# Amino acid replacements in a minibinder against a COQ10 START domain protein

The target is the coenzyme Q-binding protein COQ10 START domain-containing protein from Mesangiospermae.

Target sequence: MLGCFVSKRKNARLRNPNRLQLLLLLSLSLVAPTLYDDYHDNDTDDDDGGYYSYVGEEEVSEDSVSEDGVFIEIKKLQKNSRRIRSKISINASLDTVWKILIDYEKLADFIPSLAASKLIDKKDNFARLYQTGQQNLAFGLKFNAKAILDCYERDLQSFTSGKKRDIEFKMTEGDFQCFEGKWCIEQFTKPKTEDSLGQEFETTLSYLVDVRPKVWLPAHLIEGRICKEIKSNLTCIREEAQKVIGDALQDQ

Starting binder sequence: MSEEELLEMLMKSLKQALEMYKNGQITEEQLEIVVVLIVEEVLEKVTSKKKIIEFFEEMLEEVEKVQ

Modelled complex:
């Protein structure tokens, strides 16, 4: 009487593999061709070095200091939020780094995580930016982020030991639940002069951000990617500052 | 952290994402993003191809349990 019309659940095992199963099967296939590709670069038969080179890589955690000289510290805040403190030494004056940071629309030229950085509004010591980032994932997936940031350019602070200048920023609209923090440039005066042939100062760029994603993602997956992005951005800013100085010396 | 500690953490993340999907807390698209993020992290951080294959096979098993 009733059993004839409830056969749909008996056939649930006959459905095709879903997208997740297909993604994982494709991932297994990639590992197999990746193994083949590892040996494909032999144009001769005398490959004694290939066996050793990939074993030498180390997977060391970089929560404190990395090989590129970037310091990163991560603090877990309330549910899925992270506070990230980072810094890098830059062989350039505070004024040089400041000019790079406040040239907001040029940031996308050399910061890899920025696809666009557009100035919406500009006032004394204030800028409103529209910024976008895009990350391509495997299998044609994309992870996009966009934000409207209010930036507050603070005054130069001078001290006996040096000077400091900050840009405070806060997202007012965008793809995060929370995104706010600051850039801090500190230039310290070095008192030793006798054997100093170069610079008599030391400049540090610090980046502090509080971030909470709007879309739920496992916290350690996003923090690893955010940290990698921050390291890359700091390194690119250092390189731009050094390029600016190098170009200025050539124009002399 | 070691490769084993990383893989253990990633498997816990997959299981959490699958549970949230089953409970309607995340969409299938969000779950797919999590899966791809895990796959990319393994490929970037784990050097042993044997461990990679075993881990992806375990992921497939967990996905099949929810289906």
């Amino acid at each position: 009487m009733l059993g004839c019309f409830v056969s749909k659940r008996k056939n649930a095992r006959l459905r095709n593999p879903n997208r997740l199963q297909l993604l994982l099967l494709l991932s297994l296939s990639l590992v197999a061709p990746t193994l083949y590709d590892d040996y494909h670069d032999n144009d001769t038969d005398d490959d004694d070095g290939g066996y050793y080179s990939y074993v030498g890589e180390e997977e060391v955690s970089e929560d404190s200091v990395s090989e590129d000289g970037v310091f990163i510290e991560i603090k877990k805040l309330q549910k899925n939020s992270r506070r990230i403190r980072s810094k890098i030494s830059i062989n350039a004056s505070l004024d040089t780094v400041w000019k790079i940071l406040i040239d907001y629309e040029k940031l996308a030229d050399f910061i890899p995580s920025l696809a666009a950085s557009k100035l919406i509004d500009k006032k004394d010591n204030f800028a409103r930016l529209y910024q976008t980032g895009q990350q391509n994932l495997a299998f044609g997936l994309k992870f996009n982020a966009k934000a409207i940031l209010d930036c507050y350019e603070r005054d130069l602070q001078s001290f006996t030991s040096g000077k400091k200048r900050d840009i405070e920023f806060k997202m007012t609209e965008g793809d995060f639940q929370c995104f706010e923090g600051k850039w801090c440039i500190e230039q310290f005066t070095k008192p030793k002069t006798e054997d100093s042939l170069g610079q008599e100062f030391e400049t540090t760029l610090s980046y502090l951000v509080d971030v909470r994603p709007k879309v739920w993602l496992p916290a350690h997956l996003i923090e690893g990617r955010i940290c990698k992005e921050i390291k890359s951005n700091l390194t690119c800013i250092r390189e731009e500052a050094q390029k600016v100085i190098g170009d200025a010396l050539q124009d002399q | 952290m070691s490769e084993e500690e990383l893989l253990e953490m990633l498997m816990k993340s997959l299981k959490q994402a699958l549970e949230m999907y089953k409970n309607g807390q995340i969409t299938e698209e969000q779950l797919e993003i999590v899966v791809v993020l895990i796959v990319e992290e393994v490929l970037e951080k784990v050097t042993s191809k044997k461990k990679i294959i075993e881990f992806f096979e375990e992921m497939l098993e967990e996905v099949e349990k929810v289906q």

All structures and binding outcomes described here are computed rather than measured.

## Glu32Ile + Val35Ala

Predicted affinity for the Glu32Ile + Val35Ala mutant stays about the same. Both positions lie in binder helix 2. Glu32 forms a salt bridge with target Arg19 and touches Leu20; isoleucine keeps only a packing contact with Arg19. Val35 rests against target Leu20 and Leu24, whereas the smaller alanine just grazes Leu20. These contacts appear dispensable here, and the starting design remains the incumbent, the best design so far.

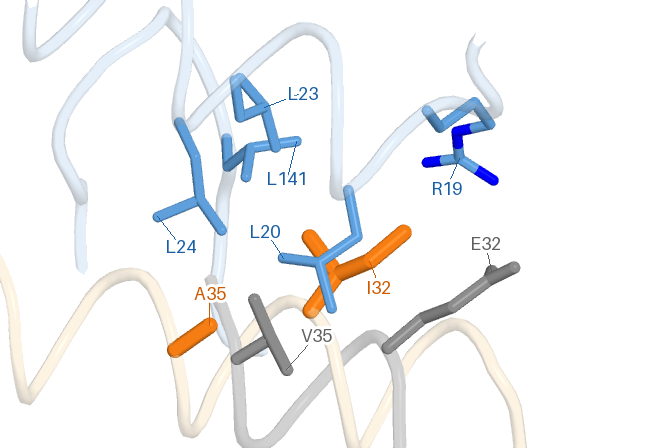
Glu32Ile + Val35Ala near target Arg19, Leu20 and Leu24, with old side chains gray, new ones orange and target residues blue. Dashes in these pictures mark polar contacts in a single prediction; the description keeps to bonds found in a majority of the models.

## Glu32Ile + Val36Thr

Computationally, the binder carrying Glu32Ile + Val36Thr binds comparably to the incumbent. Ile32 again gives up the salt bridge, but lies against both target Arg19 and Leu20. Further along helix 2, Thr36 retains valine's contacts with target Leu137 and Ala138 and exchanges Leu23 for Leu141, while binder Val35 loses target Leu24. Threonine's similar branched shape may explain the tolerance. Neither replacement is kept.

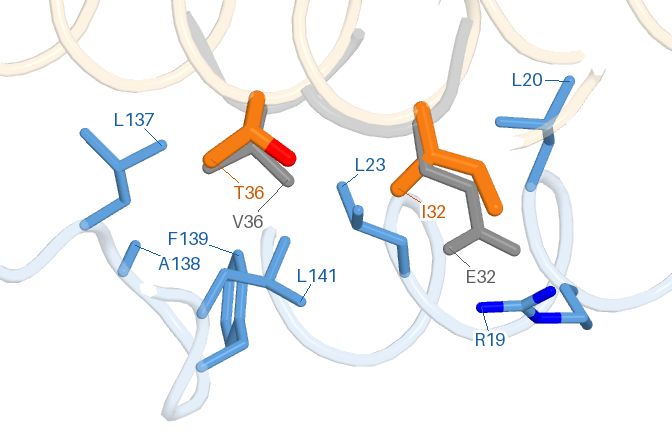
Glu32Ile + Val36Thr beside target Arg19, Leu20, Leu137, Ala138 and Leu141.

## Gln30Val + Glu40Val

Introduce Gln30Val + Glu40Val and the result is a large decline in predicted binding. In the incumbent's helix 2, Gln30 touches target Val215, and Glu40 makes a salt bridge with target Arg225 and a hydrogen bond to the Ala138 backbone. Valine's side chain can form neither bond and is less favorable in a helix. The mutant cannot be placed reliably on the target, however, so the cause is uncertain. The pair is discarded.

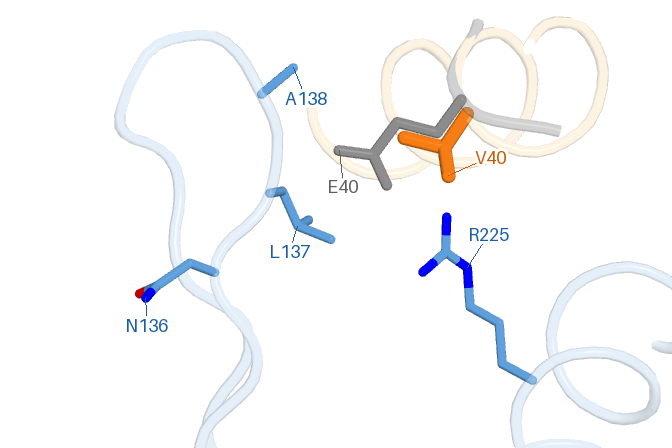
Glu40Val laid onto the earlier design's pose, near target Ala138 and Arg225.

## Gln30Leu + Leu60Tyr

For Gln30Leu + Leu60Tyr, the affinity prediction comes back essentially flat. Leucine at position 30 keeps target Val215 and adds Leu217. In binder helix 3, the larger Tyr60 reaches target Leu25 as well as the original partners, Gln21 and Leu24. Binder Val35 meanwhile loses target Leu24. The added hydrophobic contact brings no net benefit, and the incumbent stands.

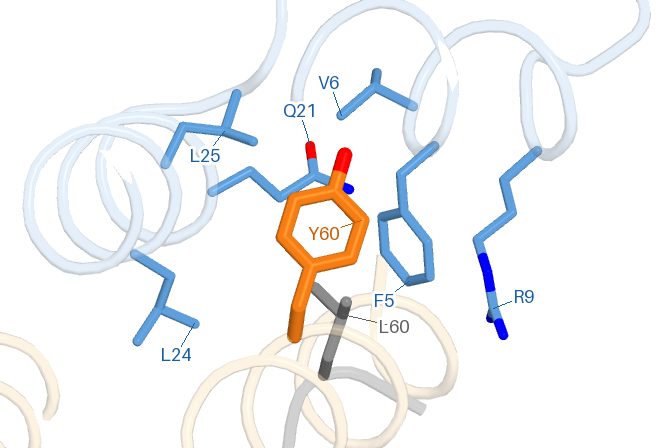
Leu60Tyr beside target Gln21, Leu24 and Leu25.

## Met9Gln + Lys45Arg

The Met9Gln + Lys45Arg mutant leaves modelled binding about where it was. Met9, in binder helix 1, leans on target His220, which the more polar glutamine only brushes. Position 45, in helix 2, has no lasting contact with the target as either lysine or arginine. The methionine contact seems to contribute little, and neither change is adopted.

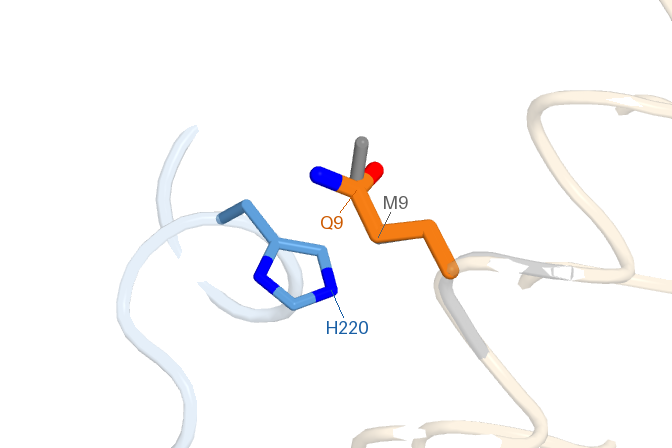
Met9Gln near target His220, with the old binder laid onto the new pose.

## Glu44Lys + Lys49Arg

There is reason to expect that Glu44Lys + Lys49Arg makes binding much stronger. Glu44, in binder helix 2, only skims target Lys228, and Lys44 has no steady partner. In helix 3, Lys49 touches target Thr34 and Leu35 and pairs with Asp38; Arg49 instead lies against target Val31 and forms a salt bridge with Asp43. Both replacements may suit this acidic stretch of the target, one by reversing a negative charge and the other through arginine's broad charged group.

Contacts also change farther away. Binder Gln30, Ile33 and Val34 now meet target Trp216 while binder Gln16 leaves it, and binder Leu10 and Ser13 lose target Leu221 and Pro218, respectively. The gain cannot be assigned to either replacement alone. Both are carried forward in the new incumbent.

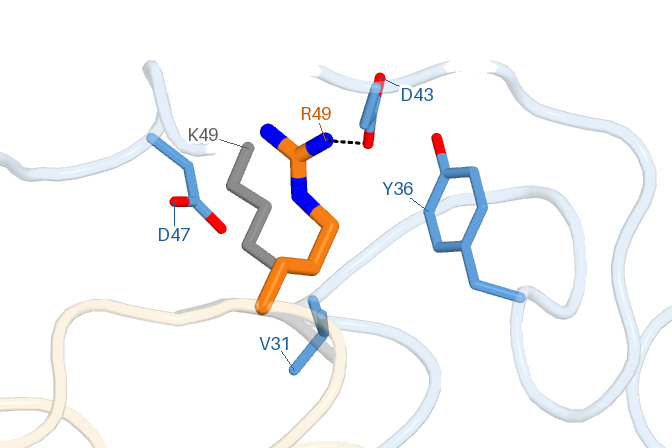
Lys49Arg near target Val31 and Asp43, with the old binder laid onto the new pose.

## Leu37Asp + Leu43Phe

Predicted affinity for the Leu37Asp + Leu43Phe mutant drops sharply. Leu37, in binder helix 2, sits against target Leu221 and Ile222. Aspartate loses Ile222 and pairs with target Arg225, whose salt bridge to binder Glu40 disappears. Leu43 scarcely reaches target Val31, but Phe43 presses against Ser27, Leu30 and Val31.

The pose shifts, with new hydrogen bonds from binder Arg49 to the target Val31 backbone and from binder Glu57 to target Tyr36. A charge among hydrophobic residues, the bulky ring, or both could be responsible for the decline. The incumbent is retained.

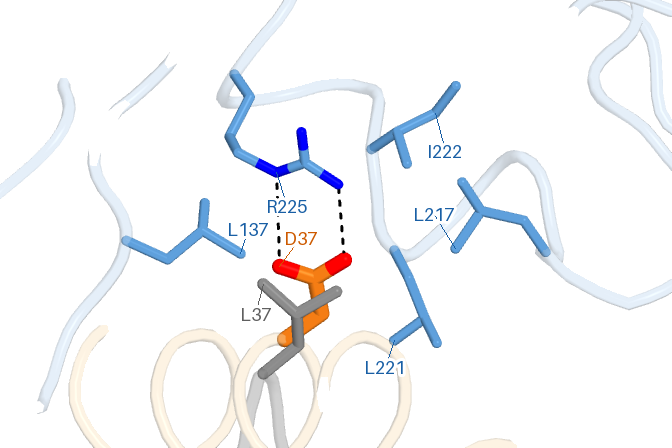
Leu37Asp beside target Leu221, Ile222 and Arg225.

## Ser13Gln + Ser48His

With Ser13Gln + Ser48His, the binder is computed to bind about as well as the incumbent. Gln13, in helix 1, preserves serine's hydrogen bond to target His220 and adds packing against His220 and Pro218. In the loop before helix 3, His48 reaches target Tyr51, where serine had no regular partner. Binder Glu41 also gains target Leu221, and binder Leu43 and Thr47 engage target Tyr52. These extra contacts yield no clear advantage, so the pair is set aside.

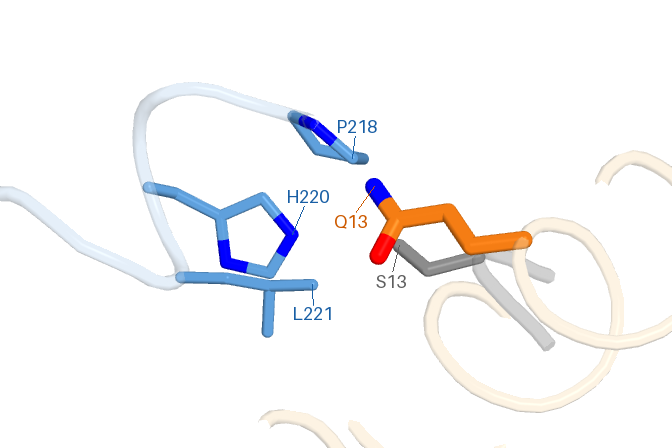
Ser13Gln beside target Pro218, His220 and Leu221.

## Ser13Glu + Glu57Gln

Introducing Ser13Glu + Glu57Gln produces no appreciable shift in predicted binding. Glu13 also keeps the hydrogen bond to target His220 while resting against it and Pro218. In binder helix 3, Gln57 touches target Leu28 as glutamate does, a contact that needs no charge. Binder Glu41 gains target Leu221, and binder Arg49 gains target Pro33 and a hydrogen bond to the Val31 backbone. The incumbent is unchanged.

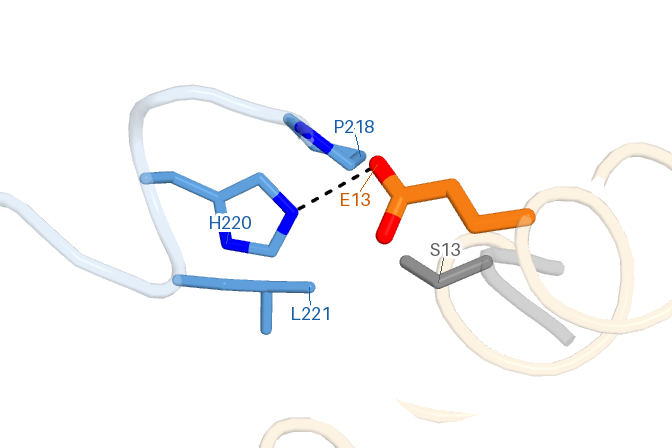
Ser13Glu beside target Pro218, His220 and Leu221.

## Gln30Lys + Glu32Ile

For Gln30Lys + Glu32Ile, the affinity prediction goes up. Lys30 lies against target Trp216, as glutamine does, and its long, positively charged side chain may suit the aromatic ring. Ile32 trades the salt bridge with target Arg19 for packing against Arg19 and Leu20, while binder Val36 gains target Leu141.

Ile32 brought no gain in two earlier mutants, so the benefit may depend on Lys30, on the altered background, or on the combination. This mutant becomes the incumbent, with Lys44 and Arg49 still in place.

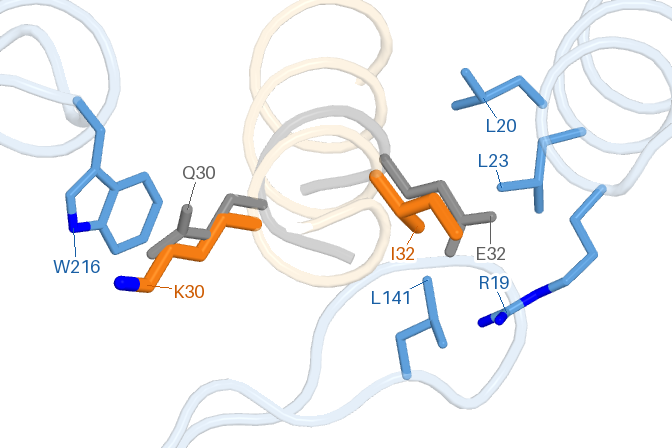
Gln30Lys + Glu32Ile near target Arg19, Leu20 and Trp216.

## Arg49Val + Glu64Tyr

The Arg49Val + Glu64Tyr mutant hardly moves modelled binding. In this incumbent, Arg49 contacts target Val31, Pro33 and Tyr52, with a backbone hydrogen bond to Tyr52; valine touches Thr34 and Leu35 instead. Near the end of helix 3, Glu64 forms salt bridges with target Arg9 and Arg13. Tyrosine substitutes a hydrogen bond to the Arg13 backbone and packing against Arg13 and Gln21. New contacts may offset the lost ones, so Arg49 does not appear indispensable. Neither replacement is kept.

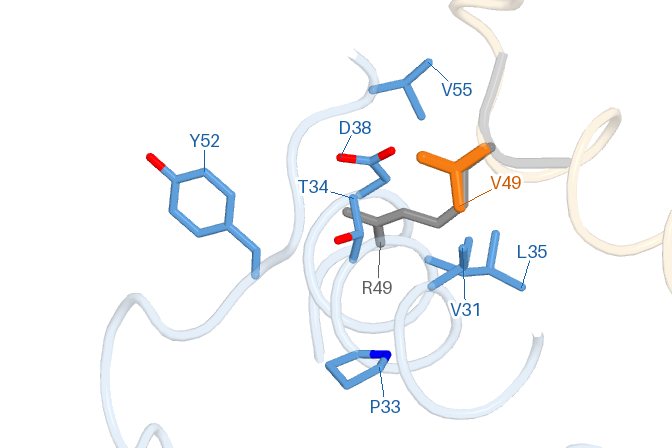
Arg49Val among target Val31, Pro33, Thr34, Leu35 and Tyr52.

## Glu41Arg + Ile53Ala

Glu41Arg + Ile53Ala is expected to make binding neither appreciably stronger nor weaker. In helix 2, Glu41 is at the fringe of target His220 and Leu221, whereas the longer arginine hydrogen-bonds to the His220 backbone. In helix 3, Ala53 exchanges isoleucine's packing on target Val31 for glancing contacts with Leu28, Val31 and Leu35. Binder Leu43, Arg49 and Glu61 gain target Tyr52, Thr34 and Arg9, respectively. Gains and losses may balance, and the incumbent stays.

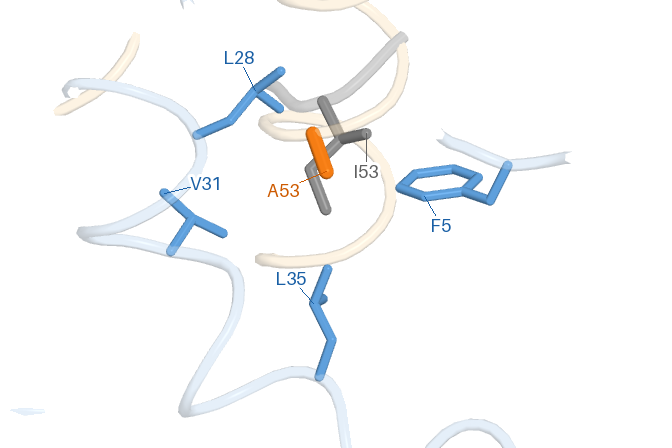
Ile53Ala near target Leu28, Val31 and Leu35.

## Ser13Asp + Glu28Tyr

Predicted affinity for the Ser13Asp + Glu28Tyr mutant holds roughly level. Asp13 maintains the hydrogen bond to target His220 and touches Pro218, suggesting that this site accepts varied polar side chains. Early in helix 2, Glu28 has only marginal contact with target Arg19; tyrosine lies against Leu20 and hydrogen-bonds to its backbone and to Asn18. The contacts do not explain why this brings no gain. The pair is not adopted.

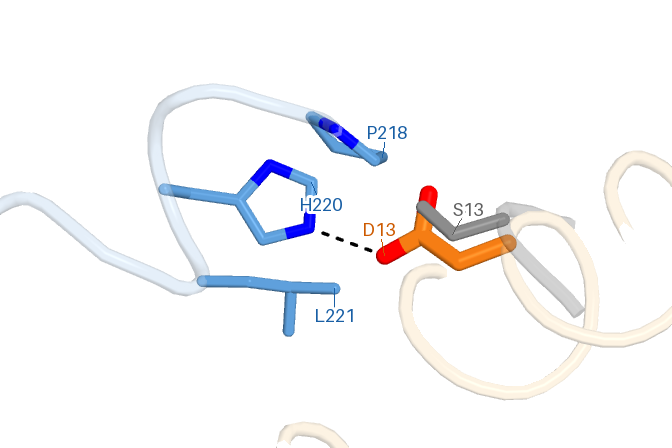
Ser13Asp beside target Pro218, His220 and Leu221.

## Thr47Gly + Leu60Val

Computationally, the binder carrying Thr47Gly + Leu60Val binds much like the incumbent. Gly47 loses the backbone hydrogen bond that threonine makes to target Tyr52, perhaps because glycine loosens the binder's loop. The shorter Val60 gives up target Gln21 but keeps Leu24, the partner shared by leucine, tyrosine and valine at this position. The incumbent remains.

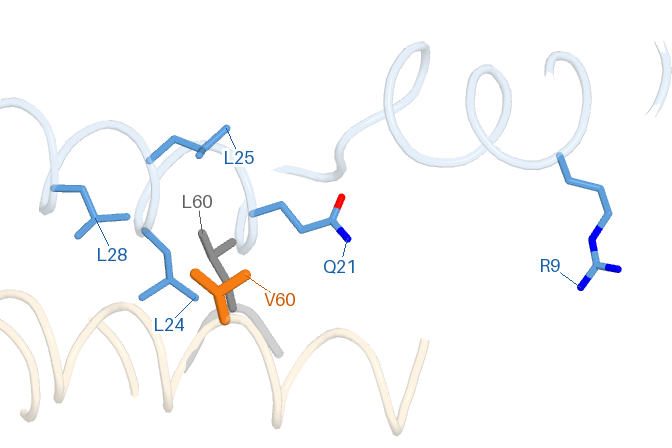
Leu60Val near target Gln21 and Leu24.

## Met9Gln + Glu40Asn

Introduce Met9Gln + Glu40Asn and predicted binding shows little change. Gln9 rests on target His220, like methionine. Asn40 abandons glutamate's bonds to target Ala138 and Arg225 and touches Tyr54 instead. Binder Leu37 gains target Arg225, while binder Val36 loses target Phe139. The Glu40 salt bridge thus appears dispensable in this background, which cautions against blaming its loss alone for the Gln30Val + Glu40Val decline. Neither change is carried forward.

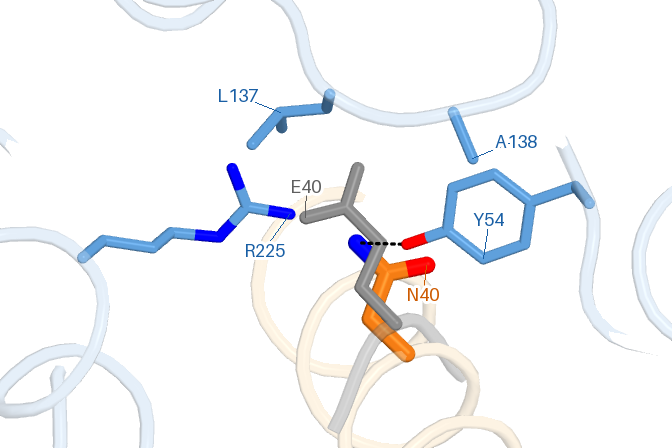
Glu40Asn near target Tyr54, Ala138 and Arg225.

## Lys44Arg + Ile53Val

For Lys44Arg + Ile53Val, the affinity prediction is about level. Unlike lysine, Arg44 finds steady partners, lying against target Glu57 and Glu59 and hydrogen-bonding to the Glu57 backbone. Val53 keeps isoleucine's contact with target Val31 and adds Leu28. Both replacements conserve side-chain character, which may explain the similar outcome, and the incumbent is retained.

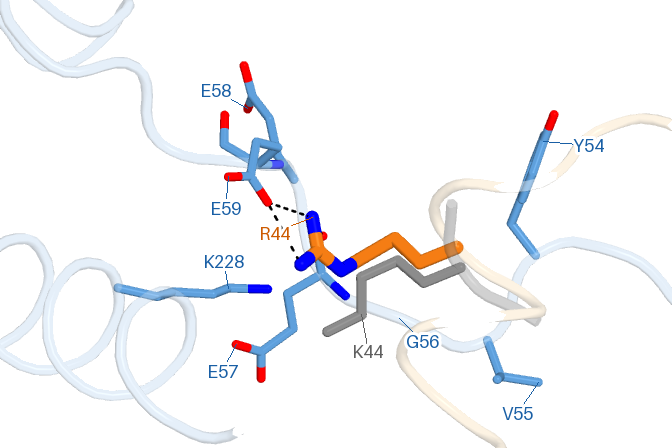
Lys44Arg beside target Glu57, Glu58 and Glu59.

## What the target wants from a binder

The best design carries Gln30Lys + Glu32Ile + Glu44Lys + Lys49Arg. It is predicted to bind far more strongly than the starting design, with a confidently modelled interface.

Final binder sequence: MSEEELLEMLMKSLKQALEMYKNGQITEEKLIIVVVLIVEEVLKKVTSRKKIIEFFEEMLEEVEKVQ

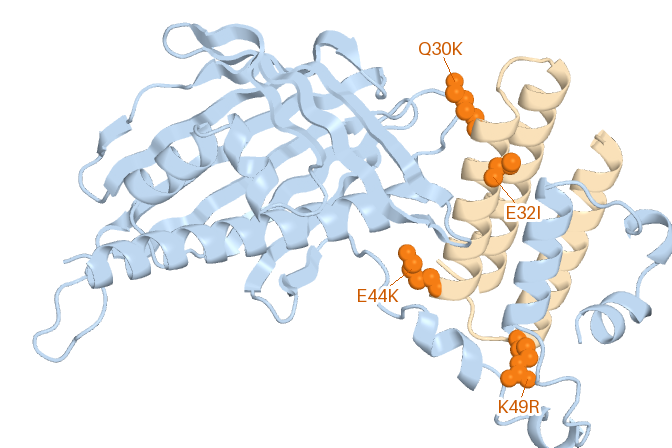
The final complex, with the target pale blue, the binder pale orange and side chains that differ from the start as orange spheres.

The predictions favor a largely hydrophobic interface carried by binder helices 2 and 3. Binder Leu31, Ile32, Val35, Met59, Leu60 and Val63 cover the patch around target Leu20 and Leu24, while binder Ile52, Ile53 and Phe56 cover target Val31. Binder Met20, Ile26, Lys30, Ile33 and Val34 surround target Trp216, and binder Leu37 and Ile38 meet target Leu221. Many of these positions were never varied, so their importance is inferred from contacts. Smaller side chains are tolerated at 35, 53 and 60.

The favored pairs are Lys44 with Arg49, near the target's acidic stretch, and Lys30 with Ile32. Binder position 13 accepts several polar residues that hydrogen-bond to target His220. The salt bridges at binder positions 40 and 64 appear replaceable, and extra peripheral contacts seldom improve predicted binding. The combinations to avoid are Val30 with Val40, and Asp37 with Phe43; the predictions favor keeping leucine at both 37 and 43.